# Side-chain substitutions in a minibinder against a Micrococcales NTP transferase domain

The target is an NTP transferase domain-containing protein from Micrococcales, and the binder is an 87-residue miniprotein.

Target sequence: MPAAEPGPGLAAVLLAGGAGSRLGGADKALLRRDGRSLLRHWTEALAERGIGGVVVGPENLGALLPAEGFSLTREDPPLAGPAAGVCAGVRALVEEAPVAGQQRTDDGAVLLLSVDTVEPAPLLDWLIDWLPALRTEQNPSGEEAIVPRDAEGRFQMLCSMISTDWLSARVQQLSPGEENGQSLRWLLAGARTAHPVLPAGLNRDVDTPEDAAELGVELAD

Starting binder: MLRVELPVRGRLYVVDYYVEDDFAFGSFRAASGRIIEVELRDGEITEIYAPDEDGEPLPFEDLSAEEQEVAEAFAEVIREILAERRR

The predicted pose of the binder on its target:
């Protein structure tokens, strides 16, 4: 039992299976910025912060994961939408032995993240600063989720953080396949949620060739 | 989440929903197969979505007539719930 060095109580579910339909259909996780894949940028930023978790994406991403701290899973059927991806990730988290950034029993949080977001480090730092607002033993009326909004008020579901016990219970209650085609709004419905304004630039993502050019993302093979 | 069945145009639509204070969220699968999400404030529809990644809201007028009827039937159910809570 690791009683001497309590972890941050954070684990990540990183959605990495999106196809770049407006980028020629390439796996976005494999696109490169500054000589590293988007996936590598994410796993490095997470690992630097002691956060492990589950990458949700195609099987070929497994060879790109760090030796420790991350596992790979996939929603079934593939590409069944973001709710299905998060559910697959959560199920993998609760079934696995503890990893770096270990799952906690009652006070942990799950980060819900997309590989498409190209600035992982400042986003993670901002989210970690919000961790004390989540429901804990010391804050029993705290929020069950933090889902930021952008300057236009749009909720940023894949820049978010959810109490692990809430999300695990939600996922456990689903019938197999119930999550297919569903949005993250549907999955997180009913959680007590705060919507702080996300600082400009932290949700920059790559979706179009114009985005890629602006952000220095190389369109790969 | 709760569930209600709504008869519209001779079909039953299943709406998964929740209500918190004056806010409500509902989700149903339209006859077309697409999922429509409806947000309400104080029993009035405020946002409509058809899910994709993060989704942009849809104008109500962009829904099919059948989708509009299901959304309005759901809103009526929510208005009844809110009225019962207020006595």
């Amino acid at each position: 039992m690791p009683a001497a060095e309590p972890g941050p109580g954070l684990a990540a579910v990183l959605l990495a299976g999106g196809a770049g339909s407006r980028l020629g259909g390439a796996d976005k996780a494999l696109l490169r910025r500054d000589g590293r894949s988007l996936l590598r940028h994410w796993t490095e930023a997470l690992a630097e912060r002691g956060i492990g978790g589950v990458v949700v994406g195609p099987e070929n991403l497994g060879a790109l994961l760090p030796a420790e701290g991350f596992s790979l899973t996939r929603e079934d059927p593939p590409l069944a939408g973001p709710a299905a991806g998060v559910c697959a990730g959560v199920r993998a988290l609760v079934e696995e032995a503890p990893v770096a950034g270990q799952q906690r029993t009652d006070d942990g949080a799950v980060l819900l993240l997309s590989v498409d977001t190209v600035e992982p480090a400042p986003l993670l730092d901002w989210l970690i600063d919000w961790l004390p607002a989540l429901r804990t033993e010391q804050n029993p009326s705290g929020e069950e989720a933090i889902v930021p909004r952008d300057a236009e008020g749009r909720f940023q579901m894949l820049c978010s953080m959810i109490s692990t016990d809430w999300l695990s219970a939600r996922v456990q209650q689903l019938s197999p396949g119930e999550e297919n085609g569903q949005s993250l709004r549907w999955l997180l419905a009913g959680a007590r949620t705060a919507h702080p304004v996300l600082p400009a630039g932290l949700n920059r993502d790559v979706d179009t060739p114009e985005d890629a050019a602006e952000l220095g993302v190389e369109l790969a093979d | 989440m709760l569930r209600v069945e709504l008869p519209v145009r001779g079909r039953l639509y299943v709406v998964d929903y929740y209500v918190e204070d004056d806010f409500a969220f509902g989700s149903f699968r339209a006859a077309s197969g697409r999922i429509i999400e409806v947000e309400l404030r104080d029993g009035e529809i405020t946002e409509i979505y058809a899910p994709d990644e993060d989704g942009e809201p849809l104008p109500f007028e962009d829904l099919s007539a059948e989708e509009q009827e299901v959304a309005e039937a759901f809103a009526e159910v929510i208005r009844e719930i809110l009225a019962e809570r207020r006595r």

All structures and binding effects here are predicted from modelled interfaces, not measured.

The binder lays its β-sheet against a target helix and nearby loops. Its Met1, Tyr18 and Phe25 together cover target Arg185, Trp186, Ala189 and Gly190. Binder Glu37 hydrogen-bonds to Ser183 and forms a salt bridge with Arg185, against which binder Tyr49 also rests. Binder Ile35 meets Gln182, Pro51 meets Ser183, and Glu56 and Pro57 reach Arg154.

## D16S and E39R

Relative to the starting design, D16S with E39R seems to strongly disfavor complex formation. Binder Asp16 and Glu39 only graze target Trp186 and Arg185, respectively, and the candidate has no reliable pose. Repulsion between the new arginine and Arg185 is a plausible cause.

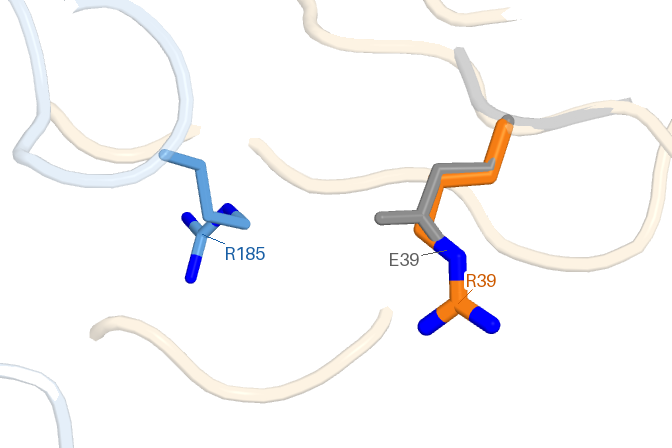
E39R overlaid on the earlier pose near Arg185, with the old side chain gray, the new one orange and target residues blue. Each close-up shows one of several predicted models, with close polar atoms joined by dashes; a bond that most other predictions lack is treated as absent in the text.

## D16Y and I35Q

D16Y with I35Q is expected to weaken binding greatly. A bulky ring replaces the binder's aspartate beside target Trp186, and a polar amide replaces the isoleucine against Gln182. Without a dependable pose, their effects cannot be separated.

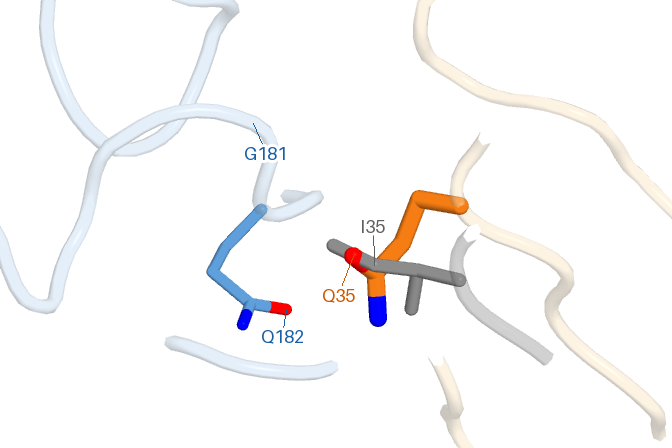
I35Q beside target Gly181 and Gln182.

## R3E and E39D

The next candidate carries R3E and E39D and is predicted to bind more loosely than the starting design. Binder Arg3 has no lasting contact to lose, and Glu39 barely reaches target Arg185. The variant's placement is uncertain, and the old contacts do not explain the decline.

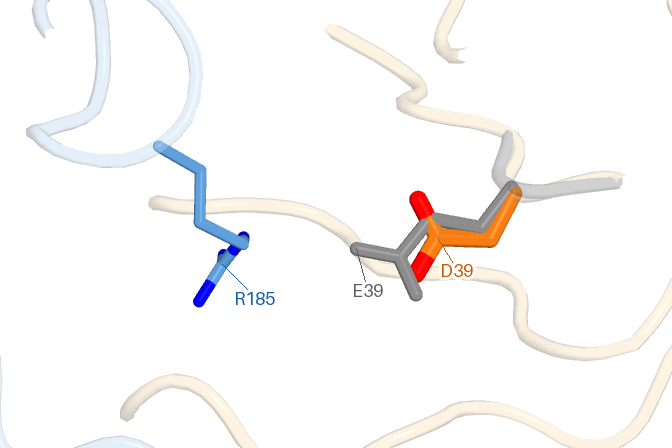
E39D overlaid on the earlier pose near target Arg185.

## R3F, D16M and I35Q

The R3F, D16M and I35Q variant is modelled as a much weaker binder, again without a settled pose. Every replacement of binder Asp16 so far accompanies a large loss. Its carboxylate may matter near target Trp186, but it never changes alone.

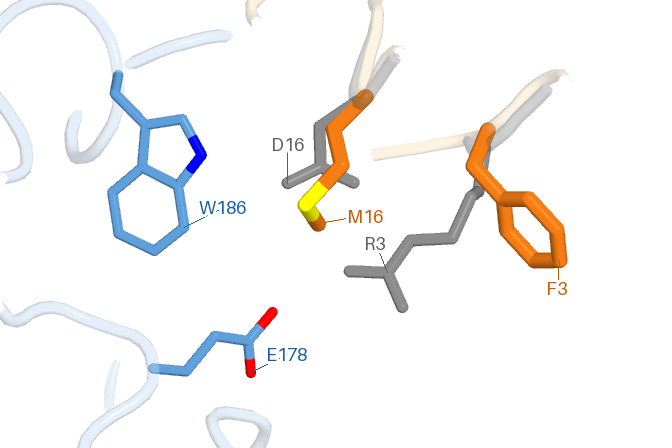
D16M and R3F overlaid on the earlier pose near target Glu178 and Trp186.

## D22E, D52A and G55D

Introducing D22E, D52A and G55D increases predicted affinity, and this candidate becomes the current lead. None of these binder loop positions holds a steady target contact before or after. The benefit may be indirect, perhaps through loop conformation.

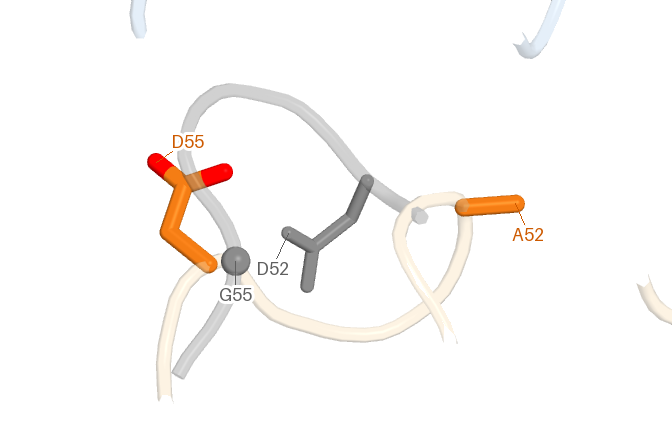
D52A and G55D, with the old binder overlaid on the new pose and no target residue close enough to draw.

## M1L and I35V

Relative to the current lead, M1L with I35V seems to disfavor complex formation. Binder Leu1 covers target Trp186 and Ala189 as methionine does, and Val35 fits closely against Gly181 and Gln182. Binder Arg3 gains a salt bridge to Glu178, while Asp16 hydrogen-bonds to Trp186 but approaches that same acid. The loss of binder Glu37's bridge to Arg185 and some aromatic packing may outweigh the gains.

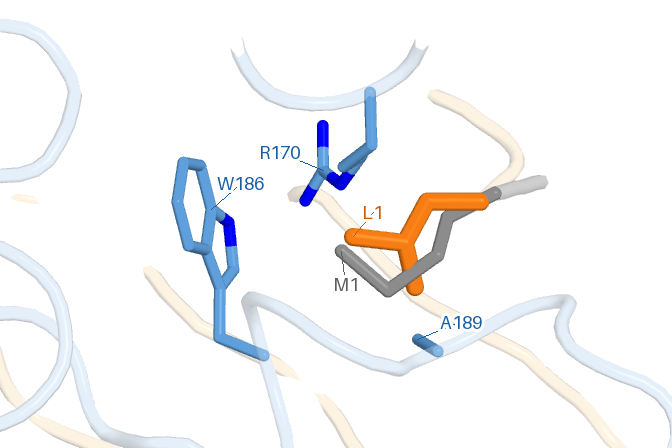
M1L beside target Arg170, Trp186 and Ala189.

## F25Y and Y49F

F25Y with Y49F is expected to weaken binding sharply, and no convincing pose emerges. In the current lead, binder Phe25 lies on target Arg185, Trp186 and Ala189, and Tyr49 on Arg185. One ring gains a hydroxyl and the other loses one. Burying that polar group at position 25 could be costly, though either change may contribute.

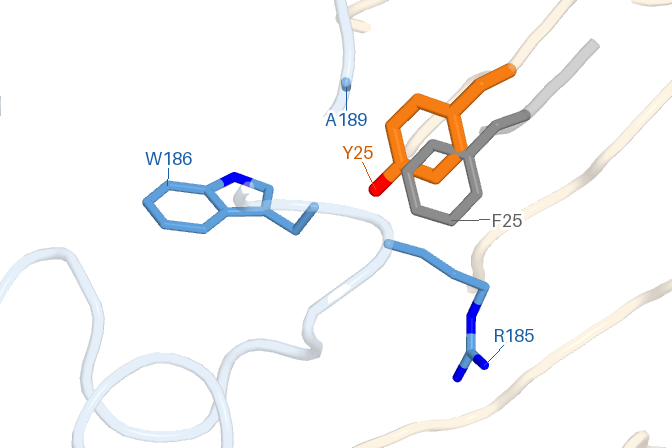
F25Y beside target Arg185, Trp186 and Ala189.

## F25A, E37R and P51N

With F25A, E37R and P51N, the binder is predicted to hold the target far more loosely and cannot be placed reliably. The substitutions remove the ring covering target Trp186, replace the proline against Ser183, and turn Arg185's acidic partner into a like charge. Any of these could disrupt recognition.

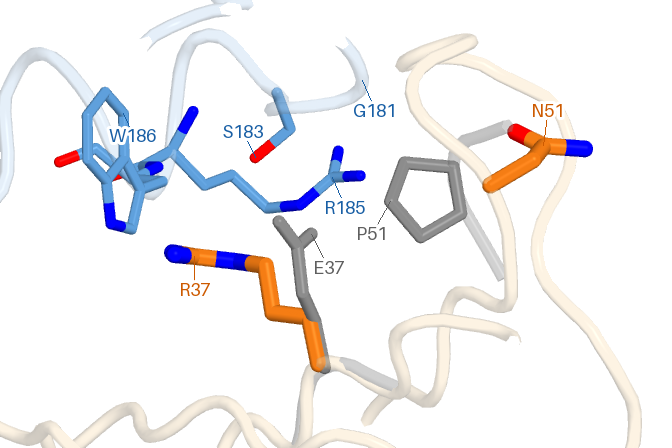
E37R and P51N overlaid on the earlier pose near target Gly181, Ser183, Arg185 and Trp186.

## M1L, E76P and I81V

The M1L, E76P and I81V variant is computed to be a stronger binder and becomes the current lead. Binder Leu1 retains the contacts with target Trp186 and Ala189, while the helix positions 76 and 81 make no steady contact.

The pose shifts. Binder Glu20 and Ser27 gain hydrogen bonds to target His195 and Gln182, respectively, while the Glu37 salt bridge and the packing of Tyr49 and Pro57 lapse. Since M1L also appears in a weaker candidate, the gain may owe more to this repositioning than to leucine itself.

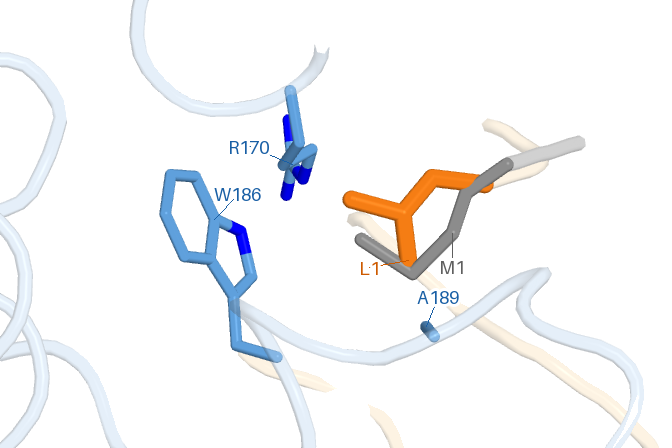
M1L with target Arg170, Trp186 and Ala189.

## Y18F, I35R and P51F

Introducing Y18F, I35R and P51F greatly decreases predicted affinity. Binder Phe18 preserves the packing on target Ala189 and Gly190. However, Arg35 loses Gly181, and Phe51 only skims the surface where proline fits against Pro82, Gln182 and Ser183. The pose moves and binder Ser27 loses its hydrogen bond, suggesting that this loop accommodates large side chains poorly.

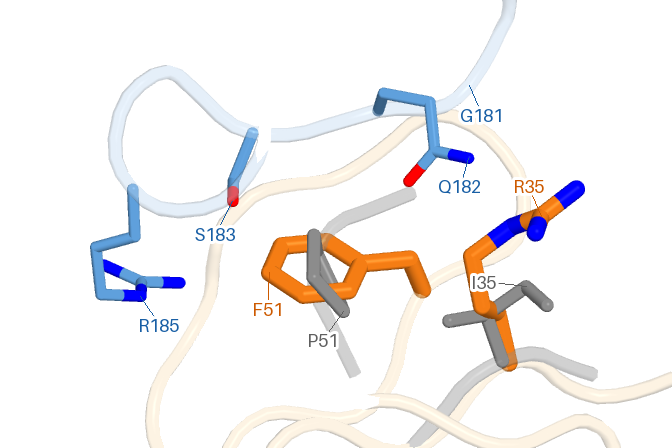
P51F and I35R near target Gly181, Gln182, Ser183 and Arg185, with the old binder overlaid on the new pose.

## F23L and I35V

Relative to the current lead, F23L with I35V seems to favor complex formation, and both are carried forward. Binder Leu23 reaches target Phe155, a contact the phenylalanine lacks, and Phe25 trades Trp186 and Ala189 for Phe155 too. Val35 still covers Gly181 and Gln182, while binder Arg29 gains a hydrogen bond to the Asn180 backbone. The new contacts may explain the gain, but I35V's earlier showing suggests that context matters.

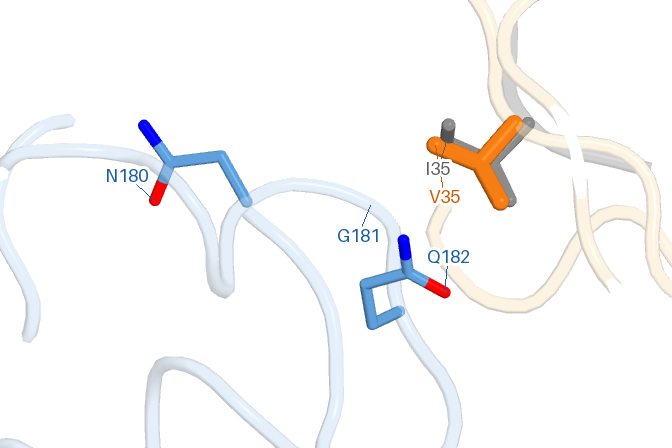
I35V beside target Asn180, Gly181 and Gln182.

## L23A, E37D and A52S

L23A, E37D and A52S together are expected to weaken binding markedly. Binder Ala23 no longer reaches target Phe155, and Ser52 keeps only a glancing contact with Gly181. In the current lead, Glu37 again packs and pairs with Arg185, whereas the shorter aspartate keeps only the Ser183 hydrogen bond. Binder Glu39 takes up a bridge to Arg185, apparently without compensating.

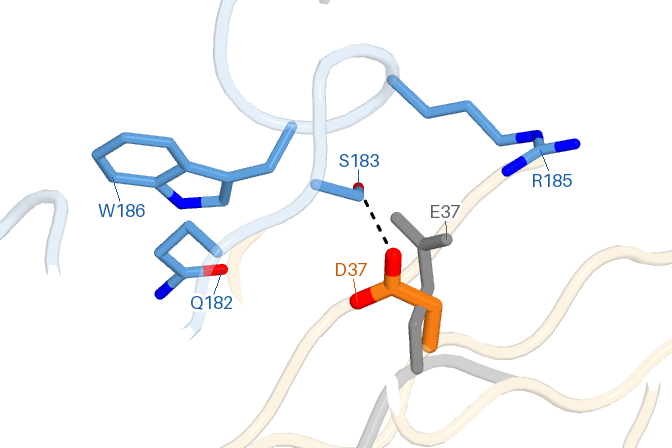
E37D beside target Gln182, Ser183, Arg185 and Trp186.

## L23Y and D54Y

The candidate bearing L23Y and D54Y is predicted to bind more loosely than the current lead. Binder Tyr23 still touches target Phe155, although Phe25 returns to Trp186 and Ala189. Tyr54 gives up the aspartate's salt bridge with target Arg22 and finds no replacement, a likely source of the decline.

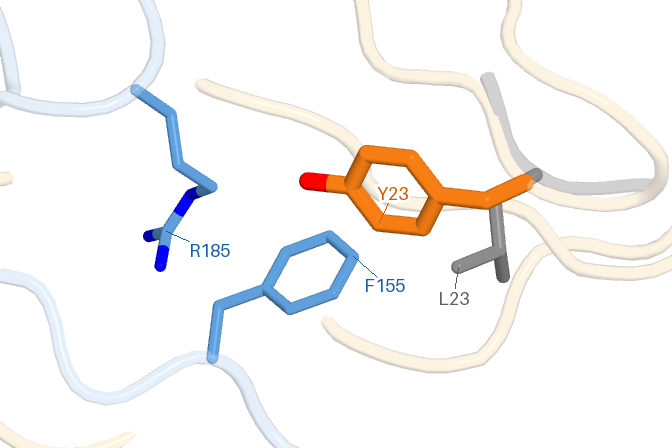
L23Y beside target Phe155 and Arg185.

## R3P, L23N and E37Y

The R3P, L23N and E37Y variant is modelled as a far weaker binder, with no trustworthy pose. Binder Tyr37 cannot supply the charge that pairs with target Arg185, and Asn23 is a polar replacement for the leucine on Phe155. Proline may also disturb the binder's first strand.

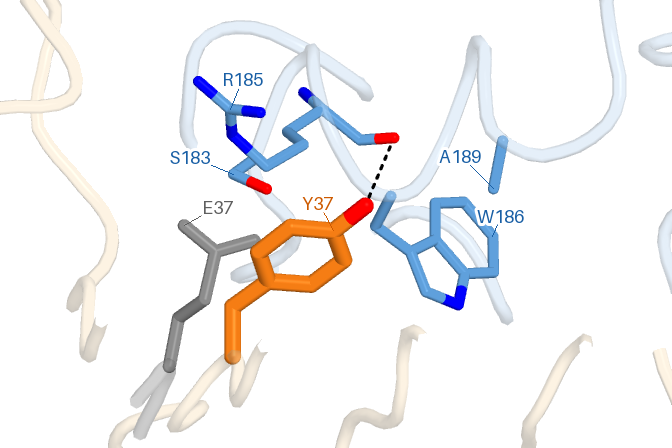
E37Y beside target Ser183, Arg185, Trp186 and Ala189.

## V35H and D54S

Introducing V35H and D54S decreases predicted affinity. Binder His35 hydrogen-bonds to the target's Asn180 backbone, but Arg29 loses its own bond there, and the packing on Gln182 disappears. Ser54 forfeits the bridge to target Arg22. Both replacements of Asp54 thus accompany a decline, which supports a role for its charge.

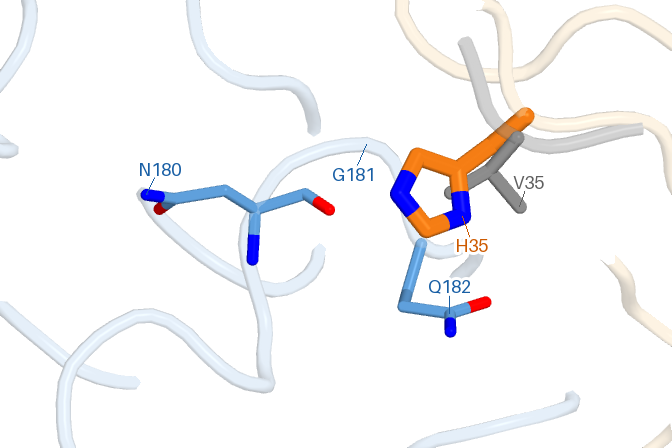
V35H beside target Asn180, Gly181 and Gln182.

## Y18L, Y49V and E56R

Relative to the current lead, Y18L, Y49V and E56R seem to leave complex formation about unaffected, and they are not retained. Binder Leu18 loosens its contact with target Ala189, and Val49 loses Arg185. Arg56 turns an unfavorable approach to target Asp207 into a salt bridge, but lies against the like-charged Arg22. These effects may cancel.

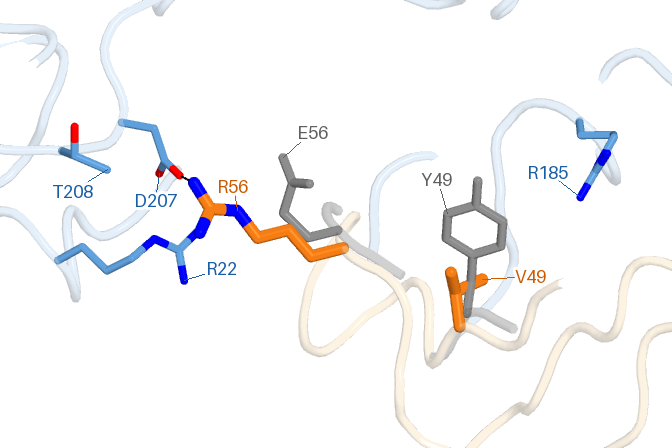
E56R and Y49V near target Arg22, Arg185, Asp207 and Thr208.

## E39L and I48V

E39L with I48V is expected to improve binding, and both are kept. Binder Leu39 packs against target Arg185, where the current lead's glutamate has no steady contact, and Val48 makes none. Binder Phe25 regains Trp186 and Ala189, while the Phe155 contacts and Tyr49's packing lapse. Leucine plausibly suits the arginine's hydrocarbon stem better than the charged residues tried here, although its effect is not isolated.

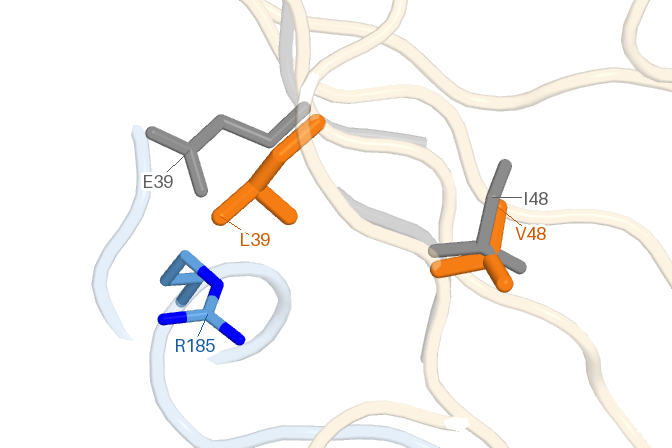
E39L and I48V near target Arg185.

## What the target asks of a binder

This last candidate is the best overall, with a confidently modelled interface and much stronger predicted binding than the start. It carries M1L, D22E, F23L, I35V, E39L, I48V, D52A, G55D, E76P and I81V.

Final binder: LLRVELPVRGRLYVVDYYVEDELAFGSFRAASGRVIEVLLRDGEITEVYAPAEDDEPLPFEDLSAEEQEVAEAFAPVIREVLAERRR

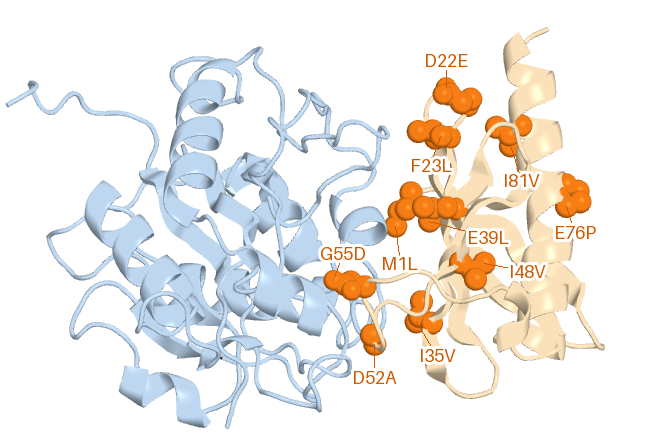
The final complex, with the target pale blue, the binder pale orange and side chains that differ from the start as orange spheres.

Because substitutions come in groups, preferences at single positions are inferences. The predictions favor nonpolar cover over the target's Arg185 to Gly190 stretch, supplied by binder Leu1, Tyr18 and especially Phe25. Target Arg185 appears best served by both a charge partner and a hydrophobic neighbor: binder Glu37, long enough to reach it as well as Ser183, and Leu39 alongside.

Against the target's Gly181 to Ser183 loop, the models favor compact side chains such as binder Val35 and Pro51. Polar contacts surround this core, with binder Asp16, Ser27 and Arg29 hydrogen-bonding to Trp186, Gln182 and the Asn180 backbone, respectively. Binder Arg3, Glu47 and Asp54 likewise pair with target Glu178, Arg154 and Arg22.

The predictions argue against positive charge facing Arg185, a shortened or uncharged residue 37, a smaller or more polar residue 25, bulk at 35 and 51, and loss of the acid at 54. Binder Asp55 and Glu56 remain close to target aspartates, but reversing the charge at 56, together with other changes, brings no net predicted gain.